# Substitutions in a minibinder against RecR

The target was recombination protein RecR from *Orientia tsutsugamushi*.

Target sequence: MHKDSNIIDELIFSFAQLPGLGNRSARRIVLYLMQDKEVRIKNLNNQLTSVLNNIMECDYCGNLDIVSICNICKHSERDSSTIAVVESVADLWALERSKVFKGWYHVLGKTLSAVSGNDAVNSLKLPKLLNRIREYKVQEIILATNSTIDGQMTAFFVIDYLKDENLKISKLASGIPLGGELDYLDEGTLLAAFKARQSHDLL

Starting binder sequence: GRKIKIYEVYEPVFKFLKKLRSIFKIKWEKKGDKYIVEIEFEEEYGKKLDDIIEYHQEKAEEEEKEKKKKQ

Modelled complex:
């Protein structure tokens, strides 16, 4: 009977499905956890359960936090005149770690490739973005989508949706590699991209 | 593989499609009150383009309807 090896193998497989992990790394992680199960497995399991029960999407920007209005949107020192539009929470967190941006965010959550037809406006949460722009008299939208074709099409779609608003619309500078994700860039690269950002009208 | 597709669209849709020139090869010709727009793209983007164009075309048609009601 191989029941014990089956549950260990299943756990290794589950970790190997996570982004950035392969079978070798997953095995190392599981072995580490099993070497002190009452501390290592139990603590991990408790933390996963806590996140499962408490994580939610911010009502304003789409960030992930344990409250309905995330810490970024609540923070009174944020520049409410500028919103950076990002594809994912990972991109938002990367910009936050670098501390180069002081405004608000809008997380699309998807690209146009992940949506169908008439659902694009709602799937990218654009009515929420527009309402926020109007309510808080936002002056600038910075497009910080990835430099992939999908990200570029998504950016143009957002620009067109906002075309009748009195807004400055900018894109991050092209120094970010084609196909690159913001999450993998360092602070200096992100700072340069914001400093060199170009007006959509000039592009 | 690459595909070429032709769309007959109202002017607001044409203006949006012109923005995509940085991504796709686009040619156009005005035909009355519409535009004939030829776009060359890799096949994987065909549905995305169709969905985007349909969205903008429906909005353009709705705007024309509302103008006629106010007359």
């Amino acid at each position: 009977m191989h029941k014990d090896s089956n549950i260990i193998d299943e756990l290794i497989f589950s970790f190997a499905q996570l982004p950035g992990l392969g079978n070798r790394s997953a095995r190392r992680i599981v072995l580490y956890l099993m070497q002190d199960k009452e501390v290592r497995i139990k603590n991990l399991n408790n933390q996963l359960t806590s996140v499962l029960n408490n994580i939610m999407e911010c009502d304003y920007c789409g960030n992930l936090d344990i409250v309905s209005i995330c810490n970024i949107c609540k923070h009174s020192e944020r520049d409410s005149s500028t919103i950076a539009v990002v594809e994912s929470v990972a991109d938002l967190w990367a910009l936050e770690r670098s501390k180069v941006f002081k405004g608000w965010y809008h997380v699309l959550g998807k690209t146009l490739s992940a949506v169908s037809g008439n659902d694009a406006v709602n799937s990218l949460k654009l009515p929420k973005l527009l309402n926020r722009i109007r309510e808080y008299k936002v002056q600038e939208i910075i497009l910080a989508t990835n430099s992939t074709i999908d990200g570029q099409m998504t950016a143009f779609f957002v620009i067109d949706y906002l075309k009748d608003e009195n807004l400055k619309i900018s894109k991050l500078a092209s120094g970010i590699p084609l196909g690159g994700e913001l999450d993998y860039l360092d602070e200096g690269t992100l700072l340069a991209a914001f400093k060199a950002r170009q007006s959509h009208d000039l592009l | 593989g690459r595909k070429i597709k032709i769309y007959e669209v109202y002017e607001p849709v044409f203006k949006f499609l012109k923005k995509l020139r940085s991504i796709f090869k686009i040619k156009w010709e005005k035909k009355g009150d519409k535009y004939i727009v030829e776009i060359e793209f890799e096949e994987e983007y065909g549905k995305k383009l169709d969905d985007i164009i349909e969205y903008h075309q429906e909005k353009a048609e709705e705007e024309e309807k509302e103008k006629k009601k106010k007359q």

All structures were modeled and all binding outcomes were predicted from a computed interface score, not measured.

## Round 1: p.Phe16Val + p.Ile23Glu + p.Glu58Ser

This variant scored below the starting design, which remained the current lead. In the binder's first helix, Phe16 had rested against target Phe156, Phe157 and Asp160, and Ile23 against target Ile149, Gln152, Met153 and Phe156. Shrinking one hydrophobic side chain and charging the other probably suited this largely nonpolar surface poorly, but the variant could not be placed reliably.

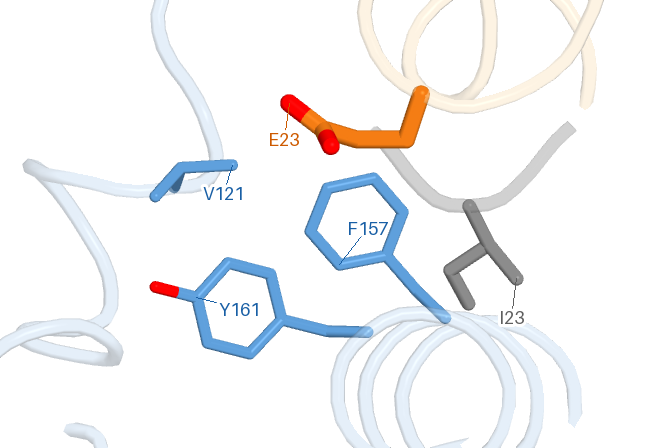
The p.Ile23Glu site, with the old binder overlaid on the new pose, the old side chain gray, the new one orange, and target Val121, Phe157 and Tyr161 blue. The close-ups each come from a single predicted structure, whose polar contacts are dashed; a bond that most other predictions lack is treated as absent in the text.

## Round 2: p.Lys48Val + p.Glu54Asp + p.His56Lys

Far superior by the score, this design became the current lead. In the binder's second helix, Val48 gave up lysine's salt bridge to target Asp150 and settled against target Leu112 and Met153. Binder Lys56 still lay against target Phe157 but replaced histidine's hydrogen bond to target Asp160 with a salt bridge. Binder position 54 stayed outside the interface. Nonpolar packing, charge pairing or both may explain the gain.

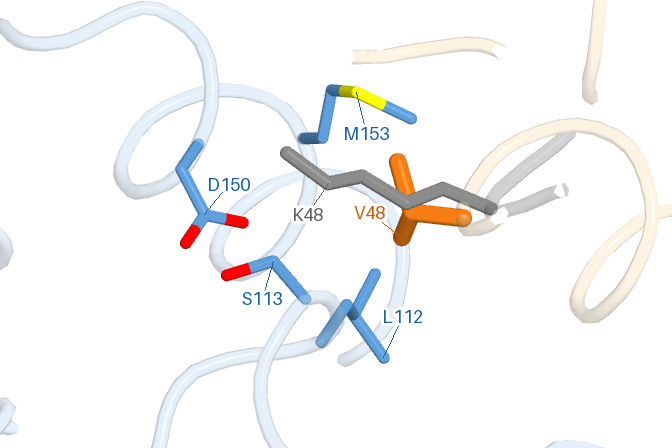
The p.Lys48Val site with target Leu112, Ser113, Asp150 and Met153.

## Round 3: p.Lys19Leu + p.Tyr55Thr + p.Lys56Ile

These substitutions were predicted to be harmless overall, and the current lead stayed. Both binder lysines lost their salt bridges to target Asp160, but Leu19 touched target Phe156 and Leu203, and Ile56 retained target Phe157. Binder Thr55 hydrogen-bonded to the backbone of target Asn118. The new contacts may have offset the lost charge pairs.

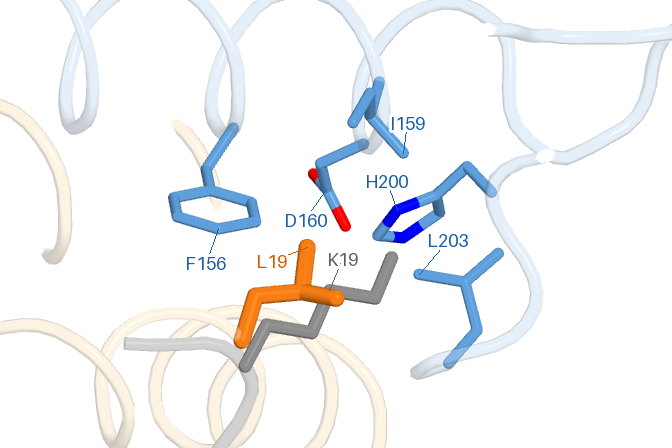
The p.Lys19Leu site with target Phe156, Asp160 and Leu203.

## Round 4: p.Lys19Arg + p.Tyr45Phe + p.Glu58Gln

The combination was expected to reduce affinity and was dropped. The binder sat differently, with its position 45 moving from target Ile149 to Gln152, Met153 and Phe156. Binder Arg19 preserved the bridge to target Asp160 but left target Phe156 and approached target Lys163, whose like charge may have repelled it.

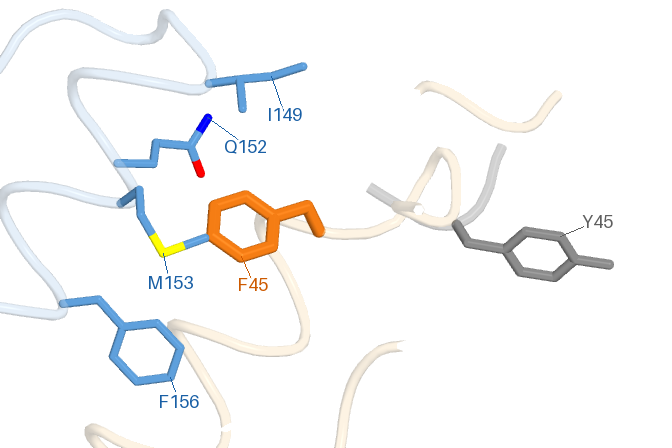
The p.Tyr45Phe site with target Ile149, Gln152, Met153 and Phe156, the old binder overlaid on the new pose.

## Round 5: p.Lys19His + p.Ser22Leu + p.Tyr55Asn

This design scored below the current lead. Binder His19 met target Phe156 and His200 without bridging to Asp160, and binder Leu22 only grazed the target. Binder Tyr55 had leaned on target Asn118 and Val121, whereas the smaller, polar asparagine made only faint contact. Losing that ring's packing plausibly contributed.

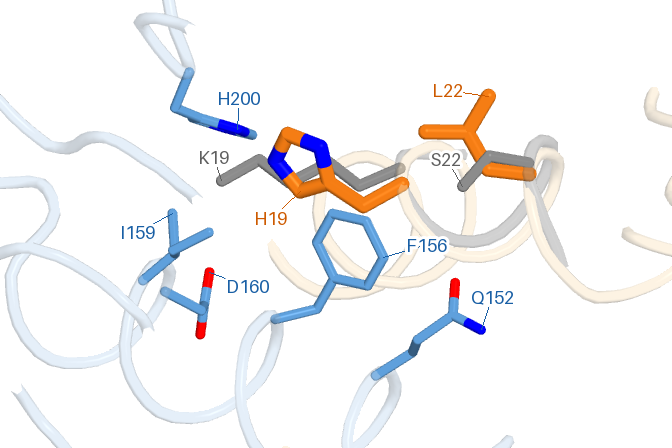
The p.Lys19His + p.Ser22Leu sites with target Gln152, Phe156, Asp160 and His200.

## Round 6: p.Lys30Arg + p.Tyr45Phe + p.Glu58Gln

The set was predicted to be harmful and was not kept. Binder Arg30, on a strand, had no stable target contact, binder Phe45 met target Ile149 as tyrosine had, and binder position 58 still skimmed target Asn118. The contacts did not explain the decline.

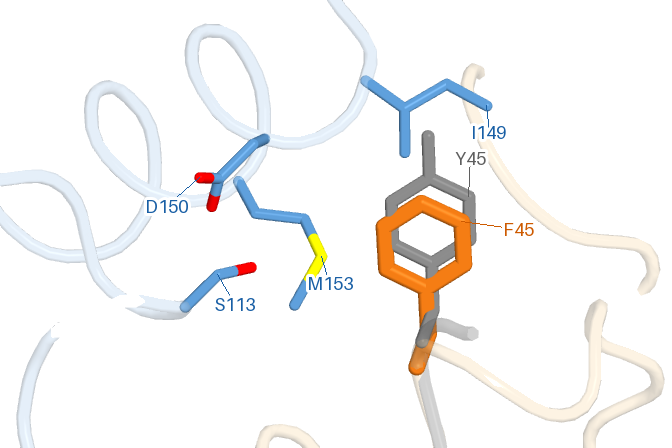
The p.Tyr45Phe site with target Ser113, Ile149, Asp150 and Met153.

## Round 7: p.Tyr45Val + p.Ile52Trp + p.Glu58Asn

By the score, this variant was far inferior to the current lead. Binder Ile52 had fitted against target Leu112 and Phe157, where tryptophan may have been too bulky, while binder Val45 may have been too short to reach target Ile149. The model gave no dependable placement in which to check either idea.

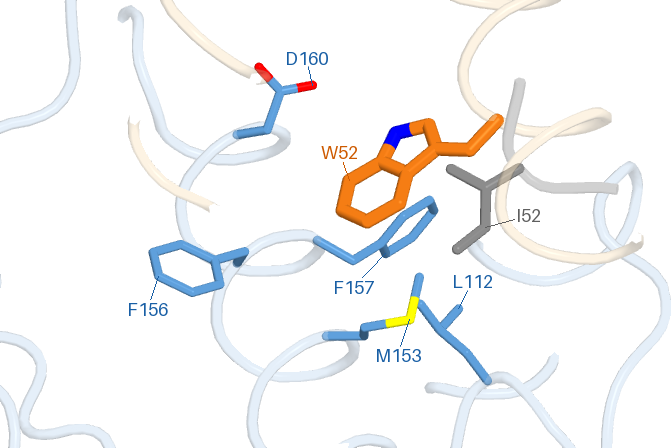
The p.Ile52Trp site with target Leu112, Met153 and Phe157.

## Round 8: p.Val48Lys + p.Asp51Glu + p.Lys56Met

These changes were expected to reduce affinity, so the current lead stood. Binder Lys48 and Glu51 hydrogen-bonded to the target backbone, but binder position 48 lost target Met153, and binder Ile52 lost target Leu112. Binder Met56 hardly reached target Phe157 or Asp160. The hydrogen bonds apparently could not compensate for the lost packing and salt bridge.

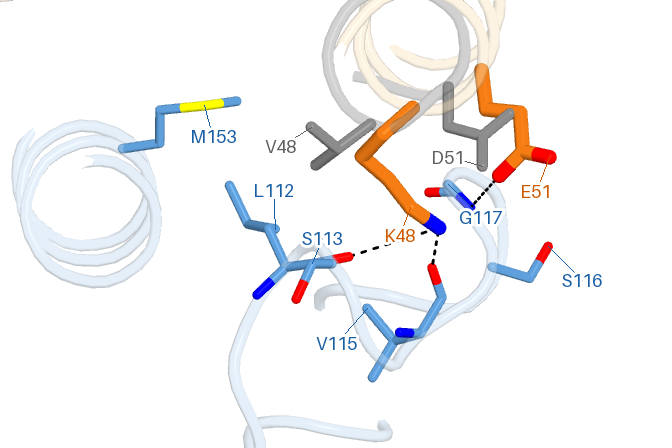
The p.Val48Lys + p.Asp51Glu sites with target Leu112, Val115, Gly117 and Met153.

## Round 9: p.Tyr45Leu + p.Asp51Ile + p.Glu58Gln

The current lead scored above this variant and was retained. Binder Leu45 kept target Ile149, but binder Ile51 only brushed the region around target Gly117, where aspartate had rested. The binder's first helix lost some contacts, and its Glu42 approached the similarly charged target Asp183. Any of these shifts could have contributed.

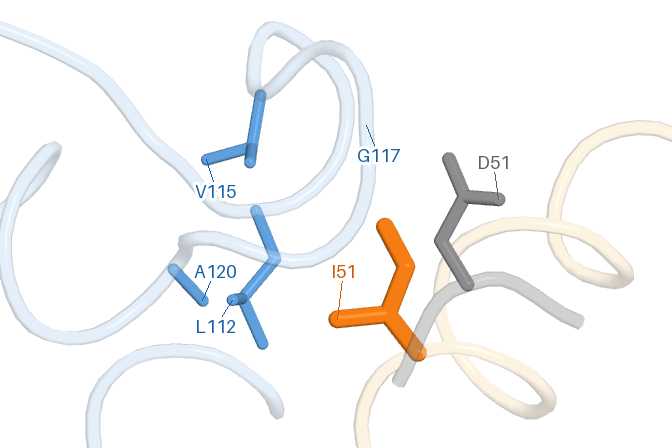
The p.Asp51Ile site with target Leu112, Val115, Gly117 and Ala120.

## Round 10: p.Lys19Tyr + p.Leu20Phe

This pair was expected to enhance affinity greatly and was carried forward into the current lead. Binder Tyr19 surrendered a salt bridge but spread across target Phe156, Ile159, Asp160 and His200. Binder Phe20 kept leucine's contact with target Phe156 and added Met153. The neighboring rings probably covered this hydrophobic patch more fully, although neither was tested alone.

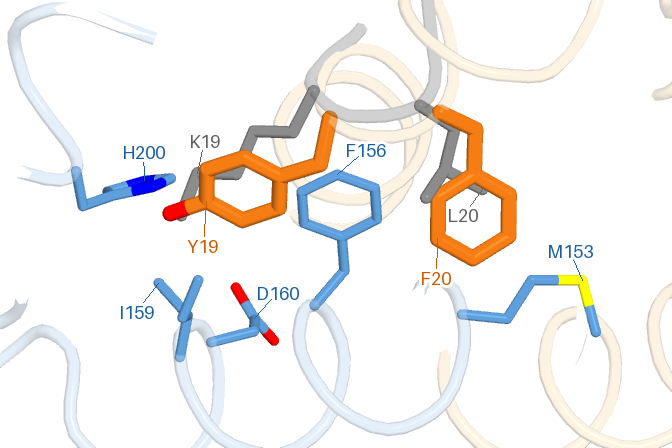
The p.Lys19Tyr + p.Leu20Phe sites with target Met153, Phe156, Ile159, Asp160 and His200.

## Round 11: p.Ile6Thr + p.Lys15Phe + p.Ile53Thr

The variant scored about level with the current lead and was not adopted. None of these binder positions, in the first strand and the two helices, engaged the target consistently before or after. Contacts gained and lost elsewhere seemingly balanced out.

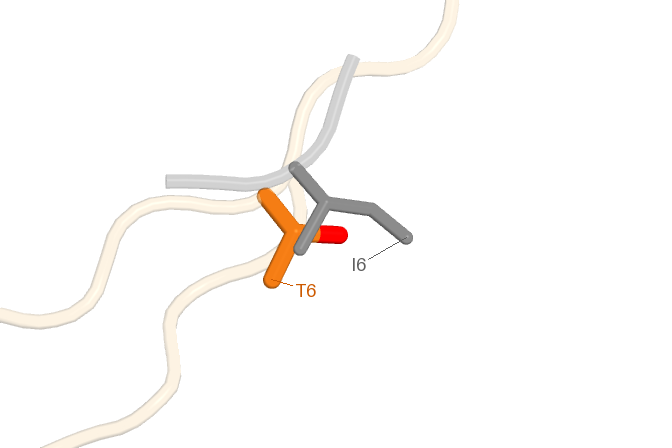
The p.Ile6Thr site, with no target residue near enough to draw.

## Round 12: p.Phe16Ile + p.Tyr19Trp + p.Lys56His

Together, these substitutions were predicted to be very harmful and were discarded. All three original binder residues had contacted target Asp160, along with target Phe156 or Phe157. Reshaping them at once may have spoiled the fit, but the new arrangement was too uncertain to single out a cause.

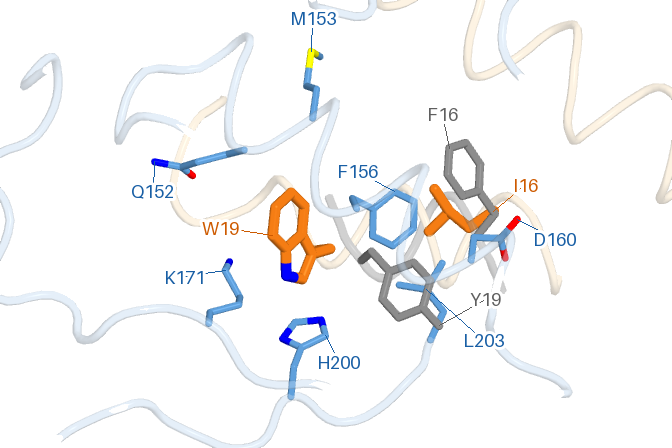
The p.Phe16Ile + p.Tyr19Trp sites with target Met153, Phe156, Asp160 and His200.

## Round 13: p.Tyr19Arg + p.Phe20Met + p.Ser22Thr

This design was inferior to the current lead by the score. Binder Arg19 restored a salt bridge to target Asp160 and hydrogen-bonded to the backbone of target Leu202, but lost target His200. Binder Met20 no longer reached target Met153, and binder Thr22 remained peripheral. Flexible chains seemingly served this patch less well than the aromatic pair.

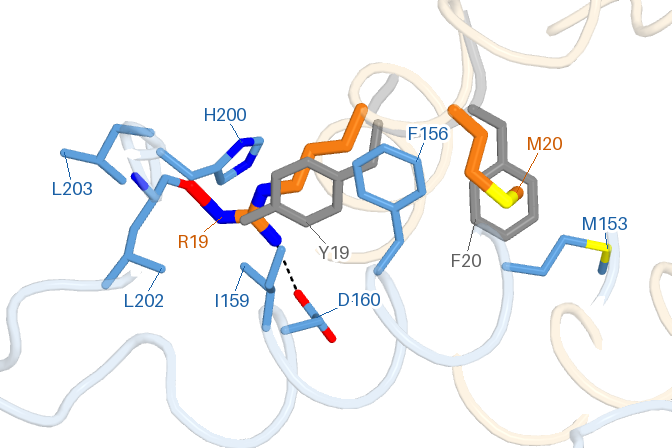
The p.Tyr19Arg + p.Phe20Met sites with target Met153, Phe156, Asp160, His200 and Leu202.

## Round 14: p.Glu8Asp + p.Tyr35Trp + p.Gly46Glu + p.Lys69Ala

This variant scored slightly above the current lead and replaced it. None of the substituted residues made lasting target contact. Elsewhere, binder Ile52 regained target Phe157 while binder Ile23 lost target Met153, leaving no clear explanation for the small gain.

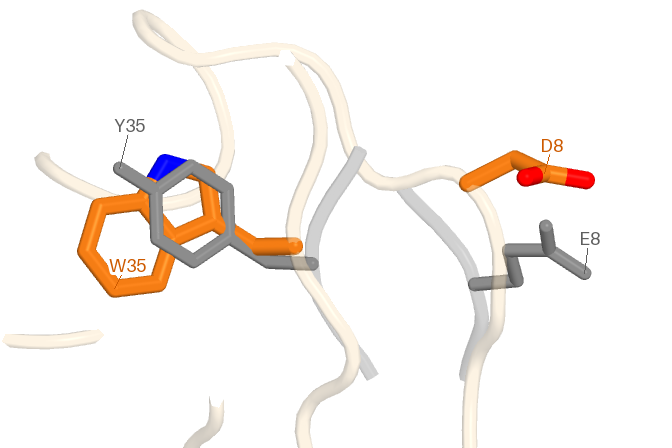
The p.Glu8Asp + p.Tyr35Trp sites, with no target residue near enough to draw.

## Round 15: p.Glu42Asp + p.Glu66Ala

The pair was predicted to be harmless but brought no advantage, leaving the current lead unchanged. Neither binder site, one in a loop and one in the second helix, touched the target consistently, which may explain the tolerance.

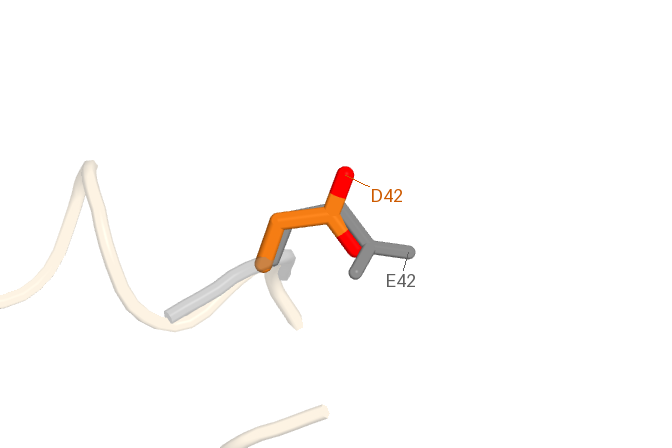
The p.Glu42Asp site, with no target residue near enough to draw.

## Round 16: p.Ser22Gly + p.Tyr45Phe + p.Asp51Gln

Scoring below the current lead, this variant was set aside. Binder Phe45 kept target Ile149 but lost Met153. Binder Gln51 hydrogen-bonded to the backbone of target Gly117, which binder Tyr55 no longer touched. Binder Gly22 lost serine's faint contacts and may also have loosened its helix, since glycine favors flexibility.

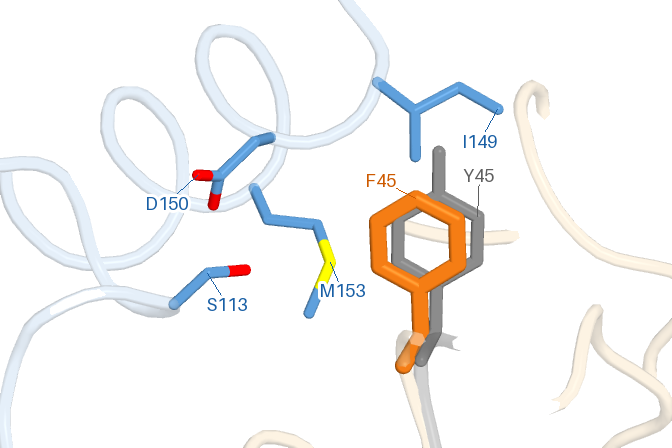
The p.Tyr45Phe site with target Ser113, Ile149, Asp150 and Met153.

## The resulting design

The best design came from round 14 and scored far above the start, with a confidently modeled interface. It carried p.Glu8Asp + p.Lys19Tyr + p.Leu20Phe + p.Tyr35Trp + p.Gly46Glu + p.Lys48Val + p.Glu54Asp + p.His56Lys + p.Lys69Ala.

Final binder sequence: GRKIKIYDVYEPVFKFLKYFRSIFKIKWEKKGDKWIVEIEFEEEYEKVLDDIIDYKQEKAEEEEKEKKAKQ

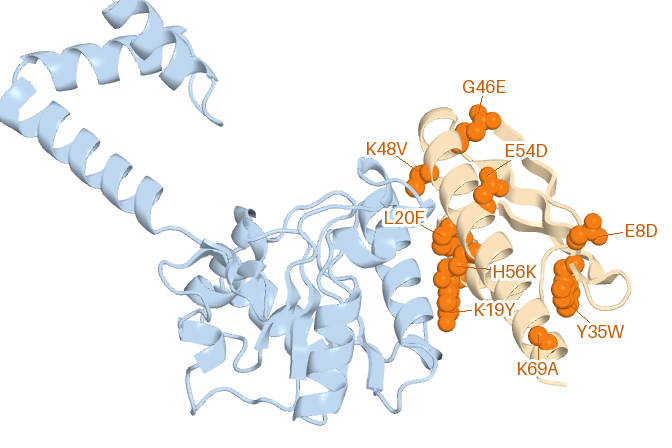
The whole final complex, with the target pale blue, the binder pale orange and side chains that differ from the start as orange spheres.

## What the predictions favored

The predictions favored hydrophobic coverage of target Leu112, Ile149, Met153, Phe156 and Phe157. Along the binder's first helix and adjoining loop, that meant aromatic Phe16, Tyr19, Phe20 and Phe24, accompanied by nonpolar Ile23. Its second helix did best with compact aliphatic Val48 and Ile52, flanked by Tyr45 and Tyr55, and with Lys56 lying against target Phe157 while pairing with target Asp160.

The predictions disfavored combinations that charged binder position 23, put tryptophan at 52, returned lysine to 48 or removed the ring at 16. Every variant replacing binder Tyr45, Asp51 or Glu58 also scored lower, though always alongside other substitutions, so individual effects remained uncertain. Added hydrogen bonds or salt bridges did not reliably help, and both large predicted gains included trading a lysine's salt bridge for broader nonpolar packing.